Changing a minibinder against UPF0235 protein YM304_42320

The target is UPF0235 protein YM304_42320 from Ilumatobacter: MAASDWWSATETGITMSIRATPGAKQSAVMEVGPDHVRIRLAARAVEGQANAALVAFVAKLCGVRKSAVTIRRGETSRIKLVAVDGIDAPPPTLT

The starting minibinder is: SEEYSEEDYELLDLIDDQMDYYYERFFKAKSIEERIKVLEELLEFVIEMIAILQGNPEYEEIIEFLKQEYEEIYKEFLELVYEQ

Computed backbone of the complex, before any changes:
Amino acid sequence: MAASDWWSATETGITMSIRATPGAKQSAVMEVGPDHVRIRLAARAVEGQANAALVAFVAKLCGVRKSAVTIRRGETSRIKLVAVDGIDAPPPTLT
Amino acid sequence: SEEYSEEDYELLDLIDDQMDYYYERFFKAKSIEERIKVLEELLEFVIEMIAILQGNPEYEEIIEFLKQEYEEIYKEFLELVYEQ
Repeated sequence: MAASDWWSATETGITMSIRATPGAKQSAVMEVGPDHVRIRLAARAVEGQANAALVAFVAKLCGVRKSAVTIRRGETSRIKLVAVDGIDAPPPTLT
Repeated sequence: SEEYSEEDYELLDLIDDQMDYYYERFFKAKSIEERIKVLEELLEFVIEMIAILQGNPEYEEIIEFLKQEYEEIYKEFLELVYEQ
């Protein structure tokens, strides 16, 4: 497998680069690209629920508690660095 | 708490597809100048979408979403410009 630009290991887990947007009917992974994972979230676009929906969705994907998921700013304000503690690689559905 | 219409979901999906095209180009760019140009094009796309949808009450929430996106992207654009 070629080296990935969208995730890396940390001392306590991994970080992933995610572009997540609200306004979808169902939360889903849309594409795993070379630079980021594209996620759509079942959350309203204008009420500030997107981050909570992202944390919940990523926790479910990775099989961790929500408290193990932290959202940080990535290279742009719209692409987040999402830290997930307690795993050493992304879940199989992302690889 | 209320769902969007099916037409609104479809429009939001199309907007997201187009925005992802710009972010793919942003990450492929080889220079900060190219990244700035990509953000300019993304901002132009967003403002054009607002203009197309303006004046129709059905799209009010989508327009507000686009305005919020414009503000965040514009801040990012200015940050990159100041790094030059």

Every structure and every shift in binding described here is a computed prediction, and none has been confirmed by measurement.

1. We begin with F65→N in the binder's third helix, where the phenylalanine rests against the target's P22 and A45. Predicted binding is greatly reduced. Asparagine still reaches A45 but loses P22, probably because a small polar group cannot cover this nonpolar patch as a ring does. The starting design remains the running best.

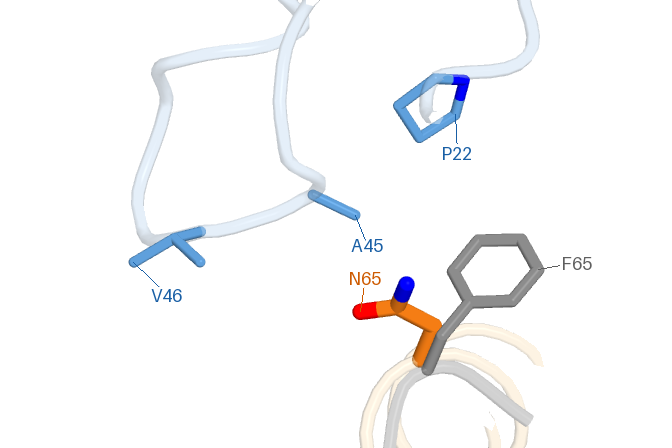
F65→N beside target P22, A45 and V46, with the old side chain gray, the new one orange and target residues blue. Throughout, dashed lines are the polar contacts of just the one model drawn; only those that persist from model to model count as bonds in the text.

2. Next comes E61→Q, one turn away, where the glutamate forms a salt bridge with target R44 and touches V46. The modelled interaction gets weaker, so we keep glutamate. Glutamine hydrogen bonds to R44 but leaves V46. The side chains are similar in size, which suggests that the charge matters.

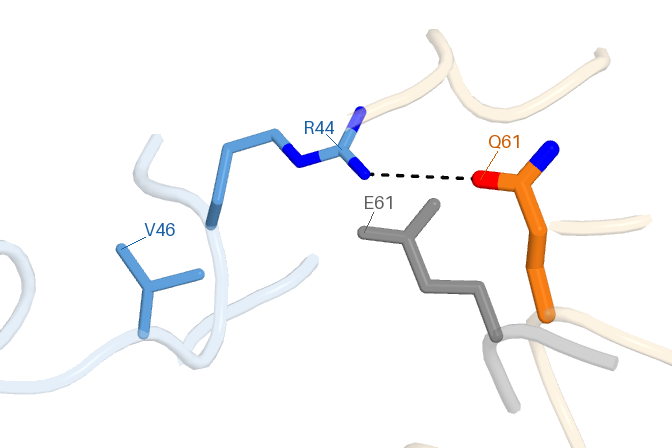
E61→Q beside target R44 and V46.

3. In the binder's first helix, E6→S replaces a glutamate that pairs with target K25. The change is predicted to be harmless, though it brings no gain and is not kept. Serine makes no lasting contact with the target, so this salt bridge seems dispensable, perhaps because water competes for it.

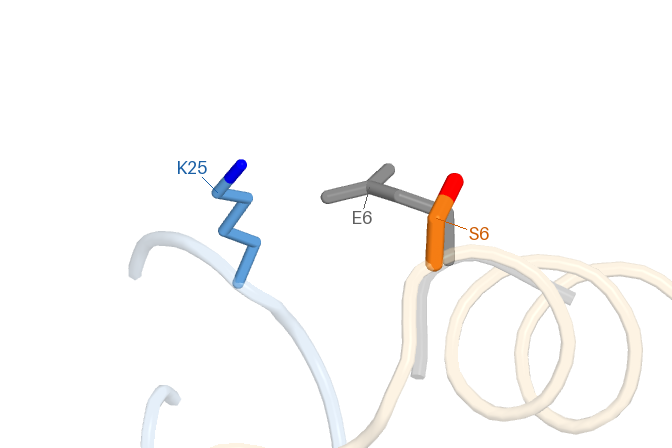
E6→S beside target K25.

4. Farther along that helix, F26→Q replaces a ring lying against target T76. Predicted binding is essentially unchanged, and the running best stands. Glutamine loses the contact, while other pairings shift: binder D20, for example, gains a salt bridge with target R38 and loses its hydrogen bond to H36. Either the ring contributes little or these shifts compensate.

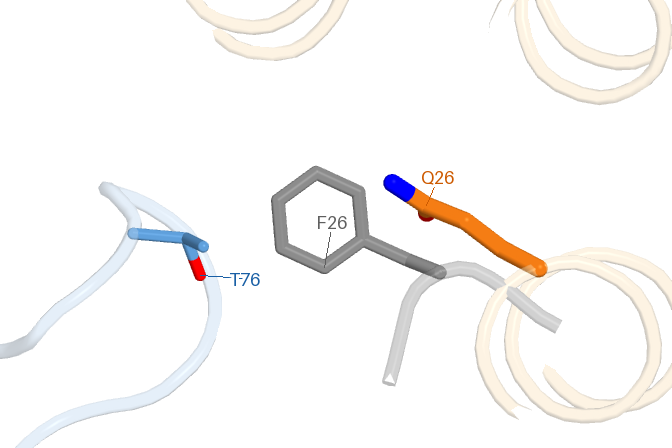
F26→Q beside target T76.

5. Now take D20→Q, also in the first helix. The aspartate forms a salt bridge with target R19, lies against R38 and hydrogen bonds to H36, close to the like charge of E31. This mutant is far less likely to bind, by the model, and is dropped. No reliable bound arrangement emerges, so we can only infer that the amide fails to replace what the acid offers the arginines.

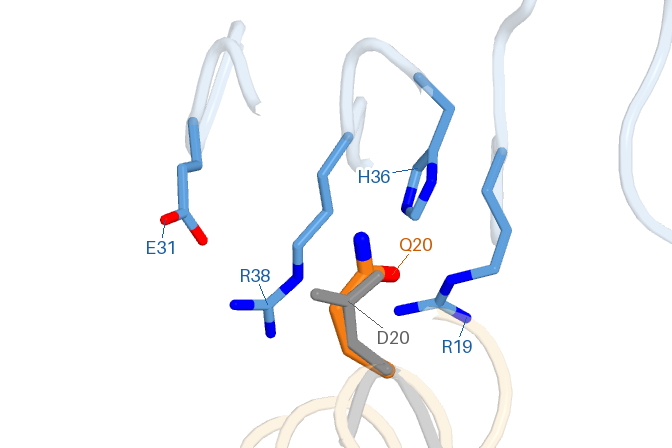
D20→Q laid onto the earlier design's pose, beside target R19, E31, H36 and R38.

6. This mutant combines F65→N with Q68→A in the third helix. F65 covers target P22 and A45, while Q68 has no stable partner on the target. Predicted affinity decreases sharply, and neither change is kept. Again asparagine holds only A45, and new salt bridges from binder D17 and D20 to target R40 and R38 do not rescue it. F65→N alone is enough to explain a large drop.

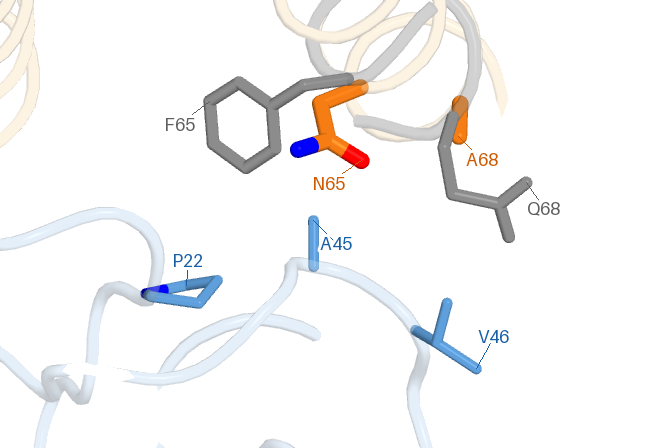
F65→N and Q68→A beside target P22, A45 and V46.

7. Back in the first helix, Y9→N replaces a tyrosine that lies along the target loop of G23, A24 and K25. The change is predicted to be very harmful, and tyrosine stays. The model cannot place this mutant with confidence. Glycine and alanine leave the loop's backbone exposed, a surface that plausibly suits a broad ring better than a short amide.

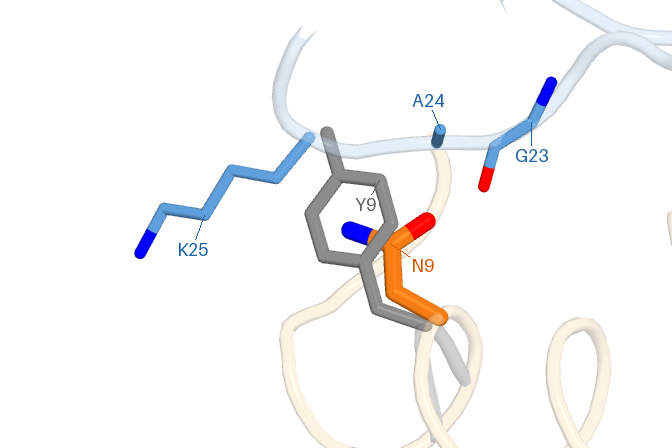
Y9→N laid onto the earlier design's pose, beside target G23, A24 and K25.

8. Y9→L puts a nonpolar side chain in place of the same tyrosine on target G23, A24 and K25. The modelled interaction gets much weaker, so we discard it. Leucine touches G23 and K25 but misses A24, and binder L12 and D16 stop packing against target G23 and R40, respectively. Hydrophobicity alone seems insufficient; the ring's reach and flat shape may seat its neighbours too.

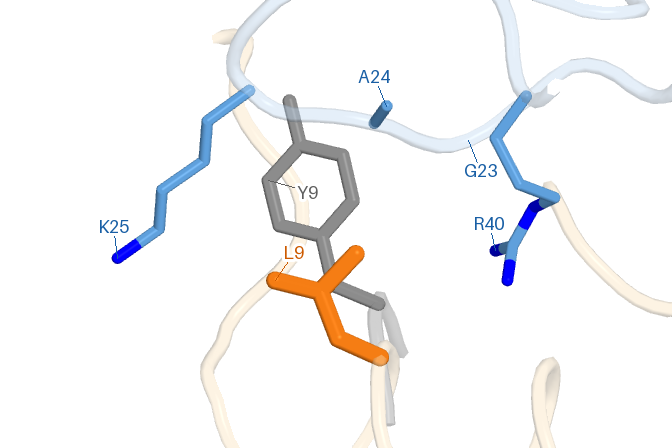
Y9→L beside target G23, A24, K25 and R40.

9. With D20→Y we return to the aspartate among target R19, E31, H36 and R38. Predicted binding is about the same, and the change is not adopted. Tyrosine gives up the R19 salt bridge, but hydrogen bonds to E31 and lies against E31, H36 and R38. A negative charge is apparently not essential here if other contacts replace it.

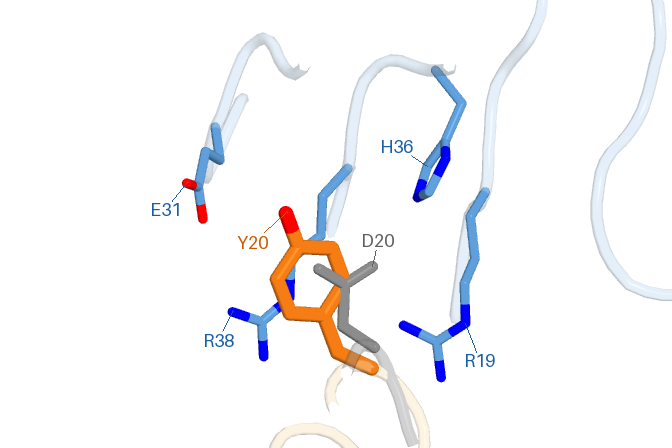
D20→Y beside target R19, E31, H36 and R38.

10. Here M19→S comes together with E76→D. Binder M19, in the first helix, only grazes target R19; binder E76, in the third, pairs with target R73, touches T76 and hydrogen bonds to the backbone of S77. Predicted affinity increases, and this mutant becomes the running best, carrying both changes forward. Serine still just brushes R19. Aspartate shows no R73 bridge in this structure, but keeps the other contacts and adds packing and hydrogen bonding with S77, whose backbone binder E72 now also bonds. A closer fit to this loop may explain the gain, though neither change is tested alone.

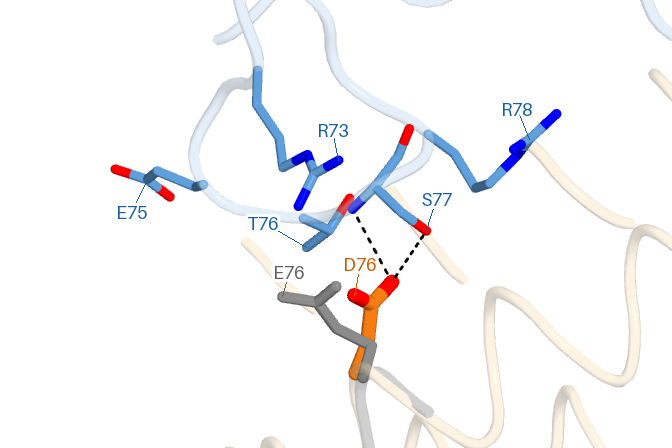
E76→D beside target R73, E75, T76, S77 and R78.

11. Next we pair Y9→E with D16→N in the first helix. Y9 covers target G23 to K25, while D16 forms salt bridges with target R19 and R38, hydrogen bonds to T21 and touches R40. Predicted binding is strongly reduced, and both changes are dropped. Glutamate touches only K25, asparagine only T21, and binder L12 leaves target G23. Losing the ring, the charge or both could be responsible.

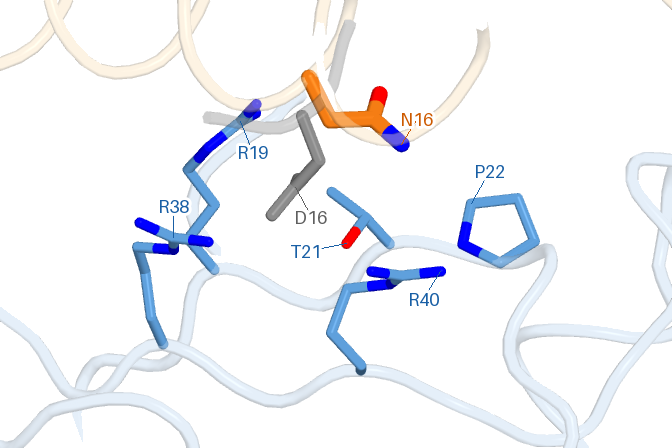
D16→N beside target R19, T21, P22, R38 and R40.

12. D20→E lengthens the acid that meets target R19, H36 and R38 near E31. The change is predicted to be helpful, and it joins the running best. Glutamate makes the same contacts as aspartate, so these do not explain the gain. Its extra methylene may simply let it reach those partners more comfortably.

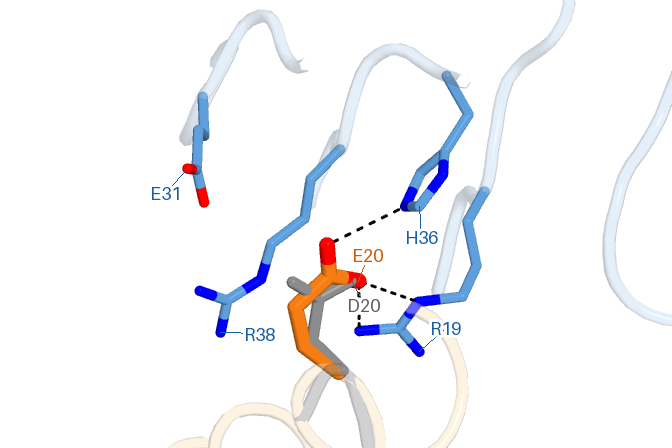
D20→E beside target R19, E31, H36 and R38.

13. K28→S, late in the first helix, replaces a lysine with no persistent target contact. Predicted affinity is practically unchanged, and lysine stays. Serine finds no partner either, as we might expect away from the interface, although binder E72 stops packing against target R78.

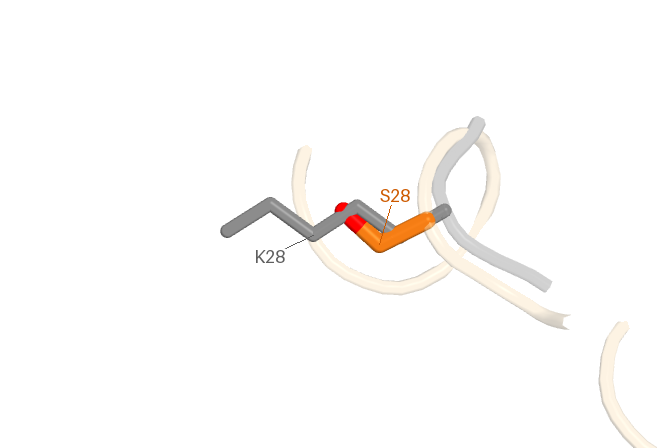
K28→S, with no target residue close enough to be drawn.

14. Now E61→D accompanies F65→N in the third helix. E61 engages target R44 and V46, and F65 sits on P22 and A45. By the model, this mutant is much less likely to bind, and the running best holds. There is no dependable bound structure to inspect. Since F65→N is so damaging alone, we cannot judge the shorter acid separately.

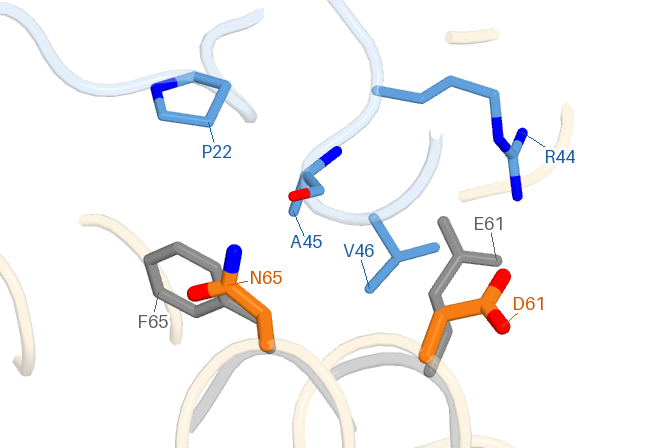
F65→N and E61→D laid onto the earlier design's pose, beside target P22, R44, A45 and V46.

15. This time F65→N, at target P22 and A45, comes with D76→L. In the running best, binder D76 contacts target T76 and S77 and does form a salt bridge with R73. The modelled interaction gets far weaker, and neither change is retained. The binder sits differently, with asparagine only skimming target V46, E47, G48 and T76, and leucine against I79. Leucine cannot make the acid's polar bonds, but the missing ring could account for the drop by itself.

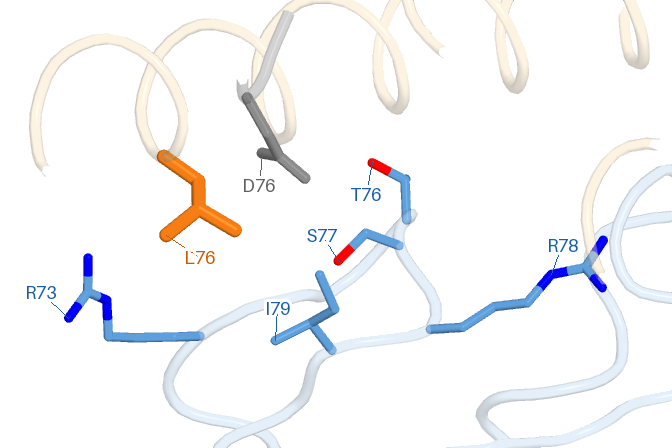
D76→L beside target R73, T76, S77, R78 and I79.

16. D16→W and E20→L replace neighbouring acids on the first helix. D16 pairs with target R19, R38 and R40 and bonds to T21, while E20 engages R19, R38 and H36. Together they are predicted to be severely harmful, and we keep the acids. The model finds no convincing placement. Nonpolar side chains probably leave the arginines without partners, and tryptophan may crowd them, but we cannot divide the blame.

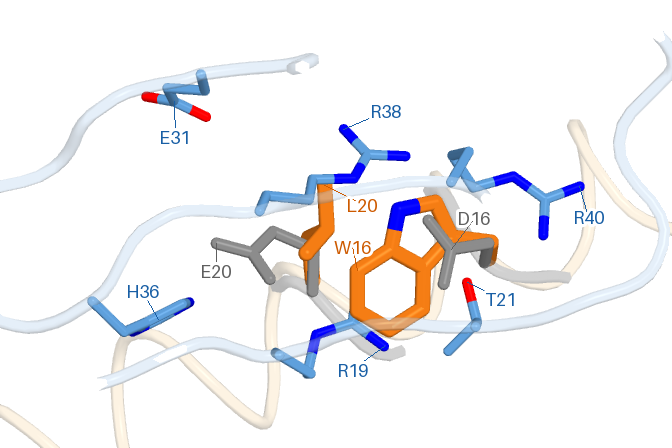
D16→W and E20→L laid onto the earlier design's pose, beside target R19, T21, E31, H36, R38 and R40.

17. Q68→A now appears on its own, replacing a glutamine that only brushes target A45 and V46. Predicted binding is effectively unchanged, so the running best stays. Alanine makes no lasting contact, which suggests that this side chain matters little and supports blaming F65→N in mutant 6.

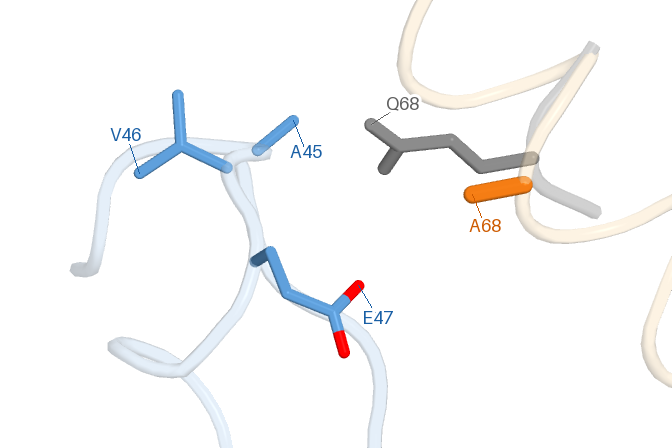
Q68→A beside target A45, V46 and E47.

The best design overall carries M19→S, D20→E and E76→D. Its interface is modelled with confidence, and its predicted binding is greatly improved over the start.

Its sequence is: SEEYSEEDYELLDLIDDQSEYYYERFFKAKSIEERIKVLEELLEFVIEMIAILQGNPEYEEIIEFLKQEYEEIYKDFLELVYEQ

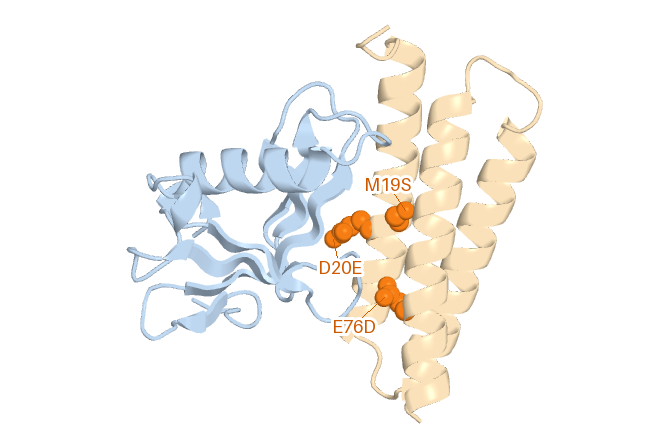
The final complex, with the target pale blue, the binder pale orange and the side chains that differ from the start as orange spheres.

So what does this target want? The predictions favor aromatic rings at binder positions 9 and 65: tyrosine along target G23 to K25, and phenylalanine on P22 and A45. Around them they favor acids facing the target's arginines. Glutamate is the best residue tried at binder position 20, beside target R19 and R38, although tyrosine matches the original aspartate. Glutamate also beats glutamine at position 61, opposite target R44.

With less certainty, since these positions change only alongside others, the predictions favor aspartate at 16, among target R19, R38 and R40, and aspartate at 76, against target S77, together with serine at 19. Binder positions 6, 26, 28 and 68 tolerate the replacements tried. What to avoid, by the model, is trading either key ring for a smaller side chain, turning the acid at 20 or 61 into glutamine, or making 16 and 20 nonpolar together.